# Side-chain substitutions in a minibinder against a CinA C-terminal domain-containing protein

The target, a CinA C-terminal domain-containing protein from Lactobacillales, is represented by this sequence: MTLEETLVNELLSRHITITAAESLTAGEFQSTLGNVPGVSEVFEGGFVTYSNQVKEQLLQIPSEVIDENGVVSEPTAIWMANQARSIMNKDLGVSFTGVAGPDTLEGDPAGTVWIGIAYGTQYTYAKQFHFTGDRNQIRAAAVKAGLEMALDMIHRY

The 66-residue starting minibinder is: MIEKLKRLIKALEFLIDQYLYFKKRADDDGDDGDSEEYVKFYAKYIKLIAKRLAKALKEFIAEELQ

Predicted structure:
Amino acid sequence: MTLEETLVNELLSRHITITAAESLTAGEFQSTLGNVPGVSEVFEGGFVTYSNQVKEQLLQIPSEVIDENGVVSEPTAIWMANQARSIMNKDLGVSFTGVAGPDTLEGDPAGTVWIGIAYGTQYTYAKQFHFTGDRNQIRAAAVKAGLEMALDMIHRY
Amino acid sequence: MIEKLKRLIKALEFLIDQYLYFKKRADDDGDDGDSEEYVKFYAKYIKLIAKRLAKALKEFIAEELQ
């Protein structure tokens, strides 16, 4: 079974719903979930928030979070995950913010990615990754890591 | 207006739950550095969201509940 099939089957069996907020991955995480038959029972939709303004507008993230910490940061990833979860009224929110490249962003090299996860209001964290490869390889690696973090979260709690 | 209030309330609930989690962890395990940093982080955003909620509540009261 693929990683996304494993995750979706676990979500279905546990009756856990999921959403996401995607910047650099531009919808690839949500599209990957969409490949799994039956996913509509646990996944209704989510966000692609490619700009700072859209993150603030659609996810209701205070501008201070991004202005003070940068858009590729632990605080921004945490806020993105929680706000997606809260706005969509889901159990689990997964977020992706980072540098797909080839250029740097905020001094961070391509491949720098923060992935956030929020499970209810009690279990929230973000993790930093340094992926290698071209733009598409970095985005694909981020999606895989996000699937792994989501699966790990629901297995722990 | 009501949706804005609801979203601010939900954000505050999230922030308070995270603050309490890290506060308990810092108290139980002593100052490990990371827990105290998260306590300060969530306290900052509790204050920010609380101020925005107070403003939104005043507007709601003046405009809808008068």

The target site combines a helical surface, which includes E64, E68, E74, W79 and N82, with a strand running from Q122 to A126, just after loop residue T121. Binder helix 1 reaches from target Q60 across W79 to this strand, while helix 2 lies along the helical surface. All structures and binding effects described here are computed, and none has been tested experimentally.

## Helix 1 between the target helices and strand

The affinity of the F14M mutant is predicted to decrease relative to the starting design. Binder F14 rests against target N82, T121 and T124, whereas the methionine mutant cannot be placed reliably on the target. A flexible chain may replace the broad ring poorly, and phenylalanine stays.

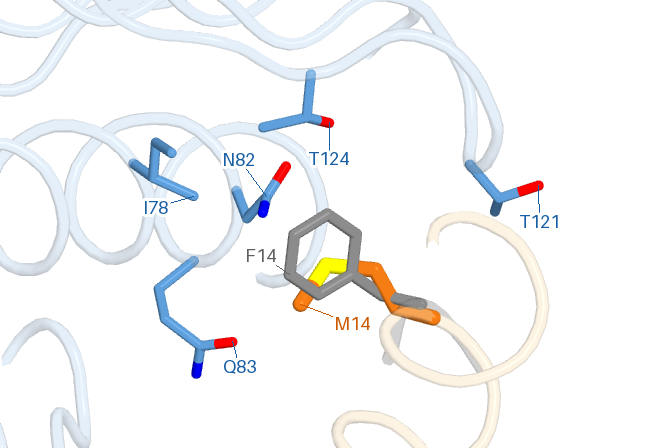
F14M near target I78, N82, Q83, T121 and T124, with the old side chain gray, the new one orange and target residues blue. Only one of the repeated predictions is pictured each time, with dashes for its possible hydrogen bonds; some don't hold up in repeat predictions, and the text doesn't count them.

With A11Q, the design is expected to bind more strongly. Alanine only grazes target Q83, but glutamine lies against W79 and Q83 and hydrogen-bonds to the Q60 backbone. Its length and amide tip probably exploit surface beyond a methyl group's reach. This mutant becomes the current lead.

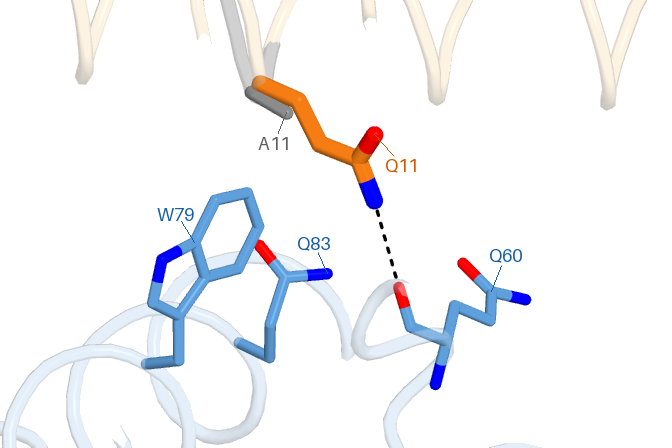
A11Q with target Q60, W79 and Q83.

The predicted outcome of Q18N is a gain in binding. Glutamine hydrogen-bonds to the backbone of target T121 and Q122; asparagine bonds to that of T121 and T124 and contacts Y123 and T124. Binder Y21 and F22 also meet target Y123, suggesting that the shorter amide lets the helix settle against the strand. N18 is retained.

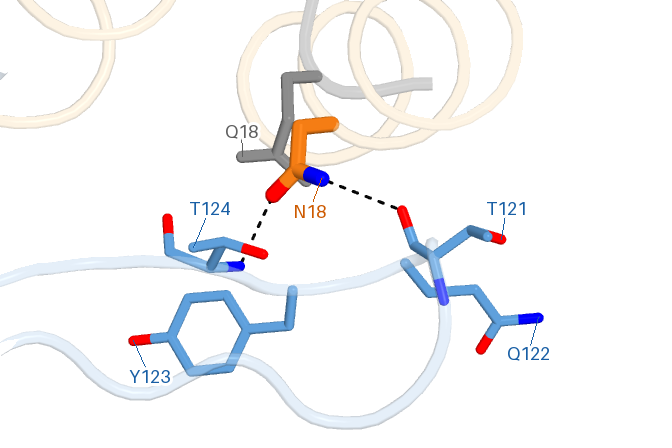
Q18N beside target T121 to T124.

For F14W, modelled affinity increases. Tryptophan keeps phenylalanine's contacts with target I78, N82 and T124, adds W79 and T121, and hydrogen-bonds to N82 and T124. A larger ring carrying an NH donor appears to suit this partly polar junction of helix and strand. W14 joins the current lead.

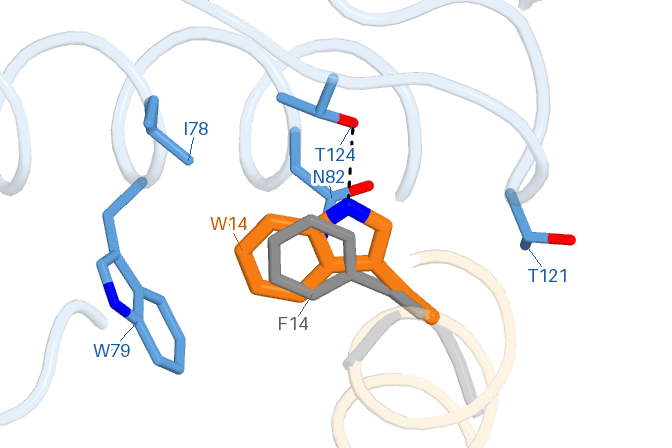
F14W among target I78, W79, N82, T121 and T124.

## The strand and the flanks of the site

Introducing D17E/R52E leaves the design predicted to bind much like the current lead, and the pair is set aside. Binder E17 touches target T121 and Q122 without aspartate's hydrogen bond to T121, and position 52 in helix 2 loses its salt bridge to target E64. Either these interactions matter little, or a new hydrogen bond from binder Y21 to target Y157 compensates.

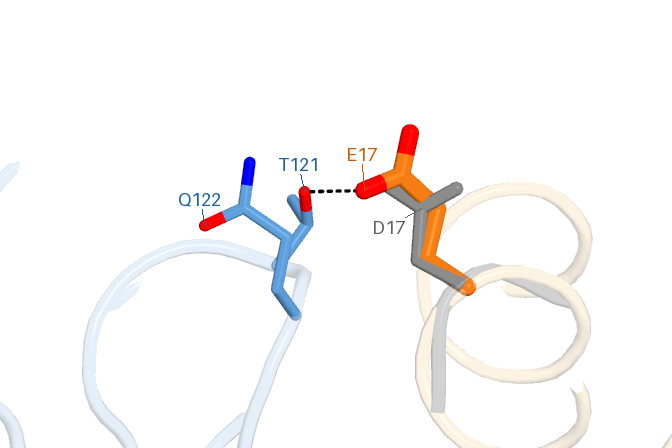
D17E with target T121 and Q122.

R7N/W14Y produces a large loss of computed binding and is discarded. Binder N7 keeps the contact with target Q60 and adds a hydrogen bond. Y14 still bonds to target T124 but gives up I78, W79 and the bond to N82, while binder N18 loses its bond to the target T124 backbone. Removal of the indole is a plausible cause, although neither substitution is tested alone.

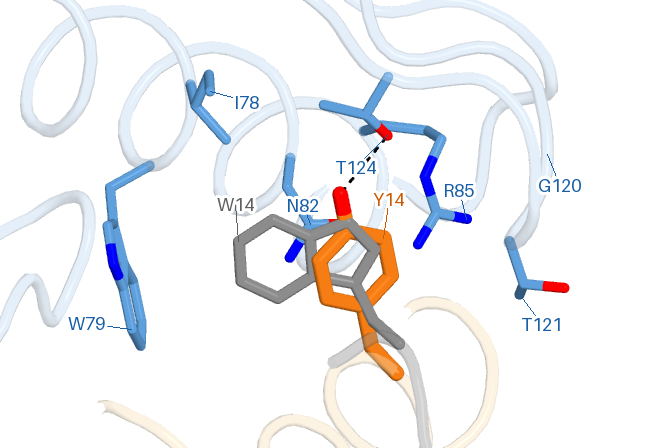
W14Y amid target residues including I78, W79, N82, T121 and T124.

The predicted affinity of Y21H/F22Y rises, and both substitutions are carried forward. In helix 1, histidine preserves the contact with target Y123, while position 22 exchanges its Y123 contact for a hydrogen bond to the target T124 backbone, presumably through the new hydroxyl. Binder N18 also gains a bond to target T124. The pair may improve the polar fit along the strand.

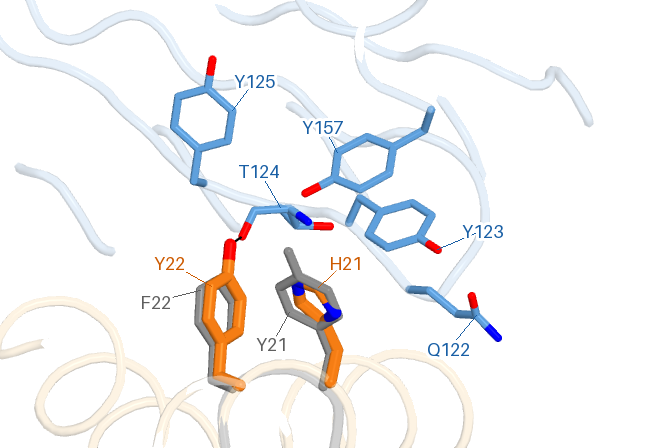
Y21H/F22Y beside target Q122 to Y125 and Y157.

With R52Y, the design is expected to bind about as well as the current lead, which keeps arginine. Tyrosine replaces the salt bridge to target E64 with packing and a hydrogen bond, and binder L48 loses contact with target P62. A positive charge seems dispensable here.

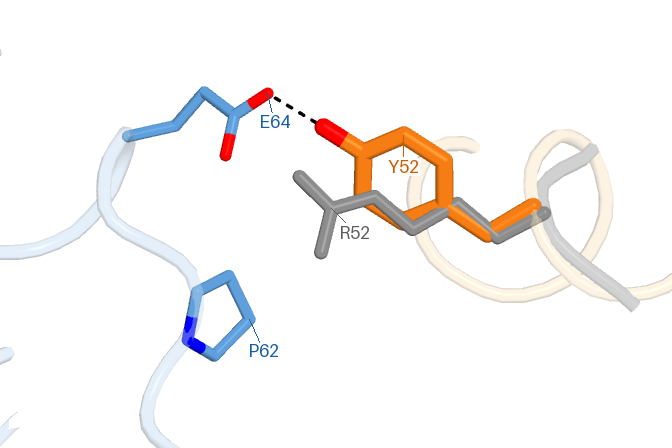
R52Y with target P62 and E64.

The modelled result of H21Y/Y22L is a loss of binding, so the pair is dropped. Binder Y21 retains target Y123, adds Q122 and hydrogen-bonds to Y157. Leucine, however, cannot reproduce the hydroxyl's bond to the target T124 backbone and makes no lasting contact. Either substitution could be responsible.

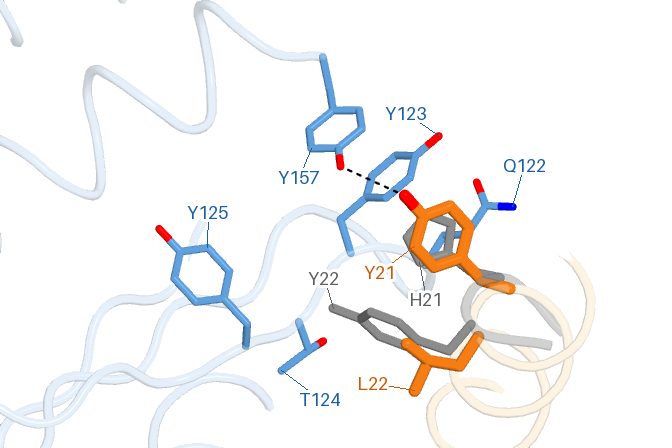
H21Y/Y22L beside target Q122 to Y125 and Y157.

The affinity of H21F is predicted to fall. Both rings lie against target Y123, and nearby contacts shift: binder N18 and Y22 gain target Y123, while N18 leaves target Q122. These changes do not clearly explain the loss. Histidine, perhaps favored for its smaller, polar ring, remains.

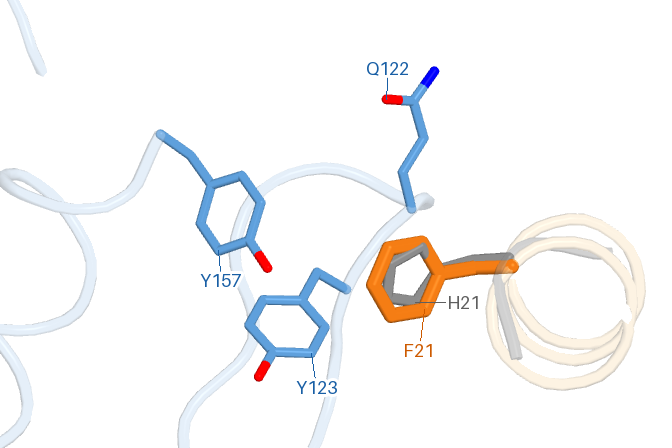
H21F with target Q122, Y123 and Y157.

Introducing H21M/Y22F gives a weaker predicted binder, which is not kept. Both new side chains touch target Y123, and binder R25 gains a hydrogen bond to it, but binder positions 18 and 22 each lose a bond to target T124. Contact with Y123 may be a poor exchange for those bonds, though methionine's own effect is unresolved.

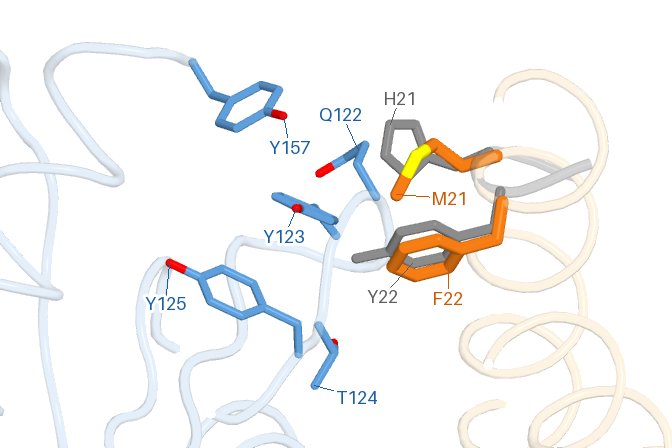
H21M/Y22F beside target Q122 to Y125 and Y157.

The computed outcome of N18E is reduced binding. Glutamate still hydrogen-bonds to target T124 but not to the T121 backbone, and binder W14 loses its hold on target T124. New bonds between binder K10 and target S86 apparently do not compensate. Since glutamine also fares worse here, a short side chain seems preferable, and asparagine stays.

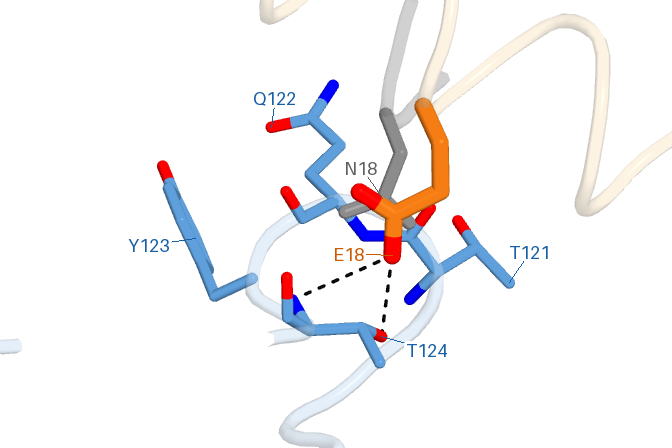
N18E beside target T121 to T124.

The R7Y mutant's predicted affinity is maintained. Tyrosine rests against target loop residue Q60 as arginine does, suggesting that this early part of helix 1 does not depend on charge. The current lead is unchanged.

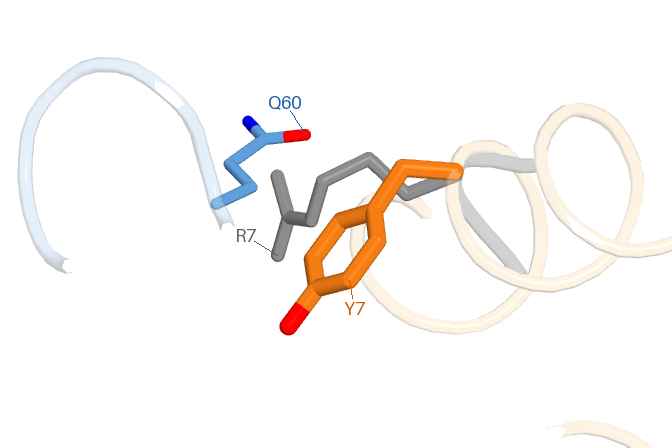
R7Y with target Q60.

With D17N, the design is expected to match the current lead, and aspartate is kept. The similarly shaped amide preserves the hydrogen bond to target T121 and the packing with T121 and Q122, so the charge appears unnecessary. Binder N18 loses a bond to target T124 without evident cost.

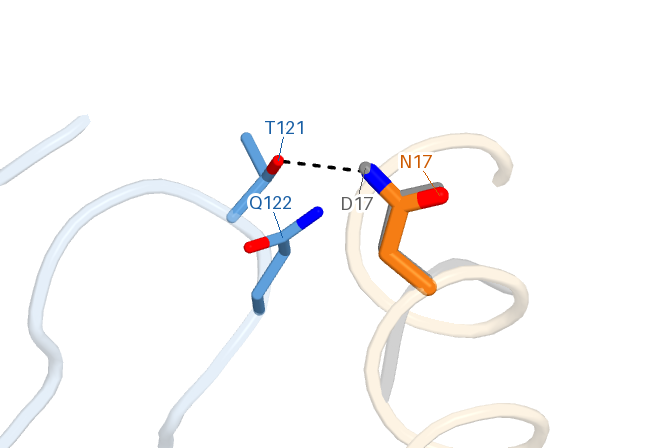
D17N with target T121 and Q122.

## Helix 2 against the helical surface

E37H/Y42F brings a predicted gain in binding and enters the current lead. Binder E37 has no stable partner, whereas histidine contacts and hydrogen-bonds to target E74. Position 42 trades a bond to the target T124 backbone for packing against I78 and T124, and binder Y45 gains target P75. Relief of repulsion near E74 and better nonpolar packing are both plausible, but their contributions cannot be separated.

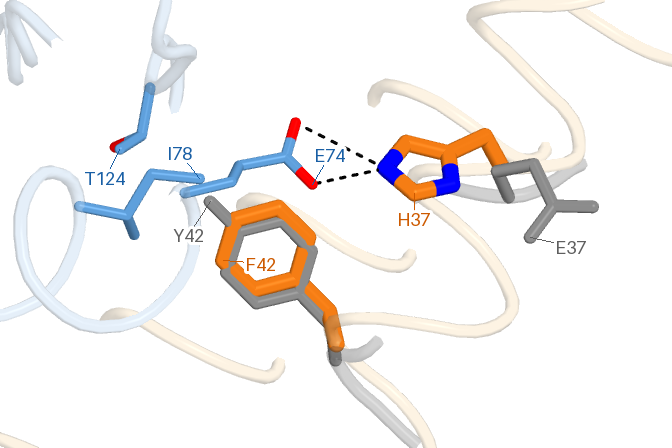
E37H/Y42F with target E74, I78 and T124.

For R52K, modelled affinity is essentially unchanged, and arginine remains. Lysine preserves the salt bridge to target E64, while binder positions 48 and 52 both lose contact with target P62. This edge of the interface again appears tolerant.

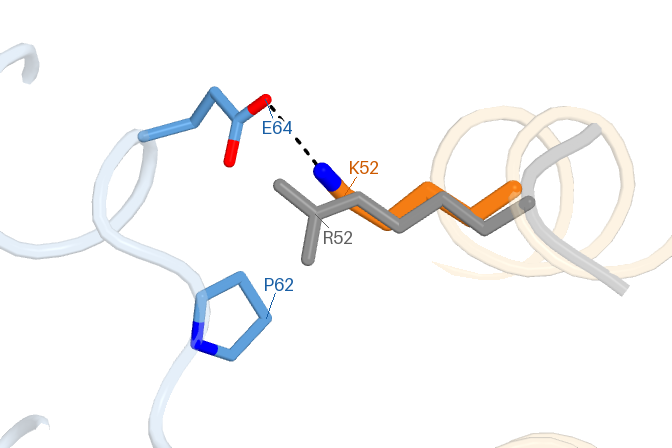
R52K with target P62 and E64.

Introducing Y45W leaves predicted binding level with the current lead, so tyrosine is retained. Tryptophan keeps target V65 and W79 and adds E64, but loses P75 and the hydrogen bond to N69. The broader ring may roughly repay what is given up.

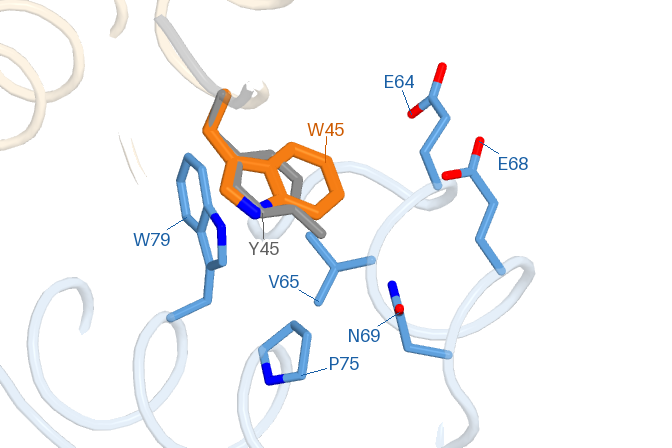
Y45W among target E64, V65, E68, N69, P75 and W79.

## The complete interface

The best design carries A11Q/F14W/Q18N/Y21H/F22Y/E37H/Y42F, has a confidently modelled interface, and is predicted to bind far better than the starting design.

Its sequence is: MIEKLKRLIKQLEWLIDNYLHYKKRADDDGDDGDSEHYVKFFAKYIKLIAKRLAKALKEFIAEELQ

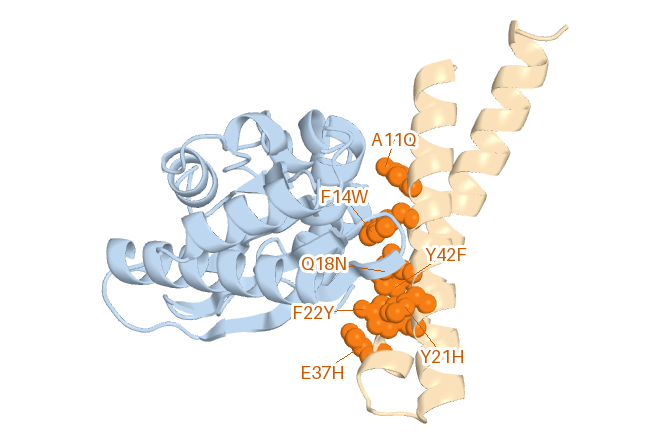
The final complex, with the target pale blue, the binder pale orange and side chains that differ from the start as orange spheres.

In binder helix 1, the predictions favor glutamine at 11 to reach target Q60, W79 and Q83, tryptophan at 14 to bridge helix and strand, and a short amide at 18 to engage the backbone of target T121 and T124. Histidine is preferred to phenylalanine at binder position 21, and does best alongside a hydrogen-bonding tyrosine at 22. In helix 2, they favor H37 and F42 as a pair, facing target E74 and I78 respectively.

Binder positions 7, 17, 45 and 52 accept some alternatives with little predicted effect. The choices to avoid are methionine at 14, the longer glutamine or glutamate at 18, phenylalanine at 21 and, on evidence from paired substitutions only, tyrosine at 14 and purely nonpolar side chains at 22. Overall, the target appears to favor side chains that combine close packing with a well-placed polar group, particularly along its strand.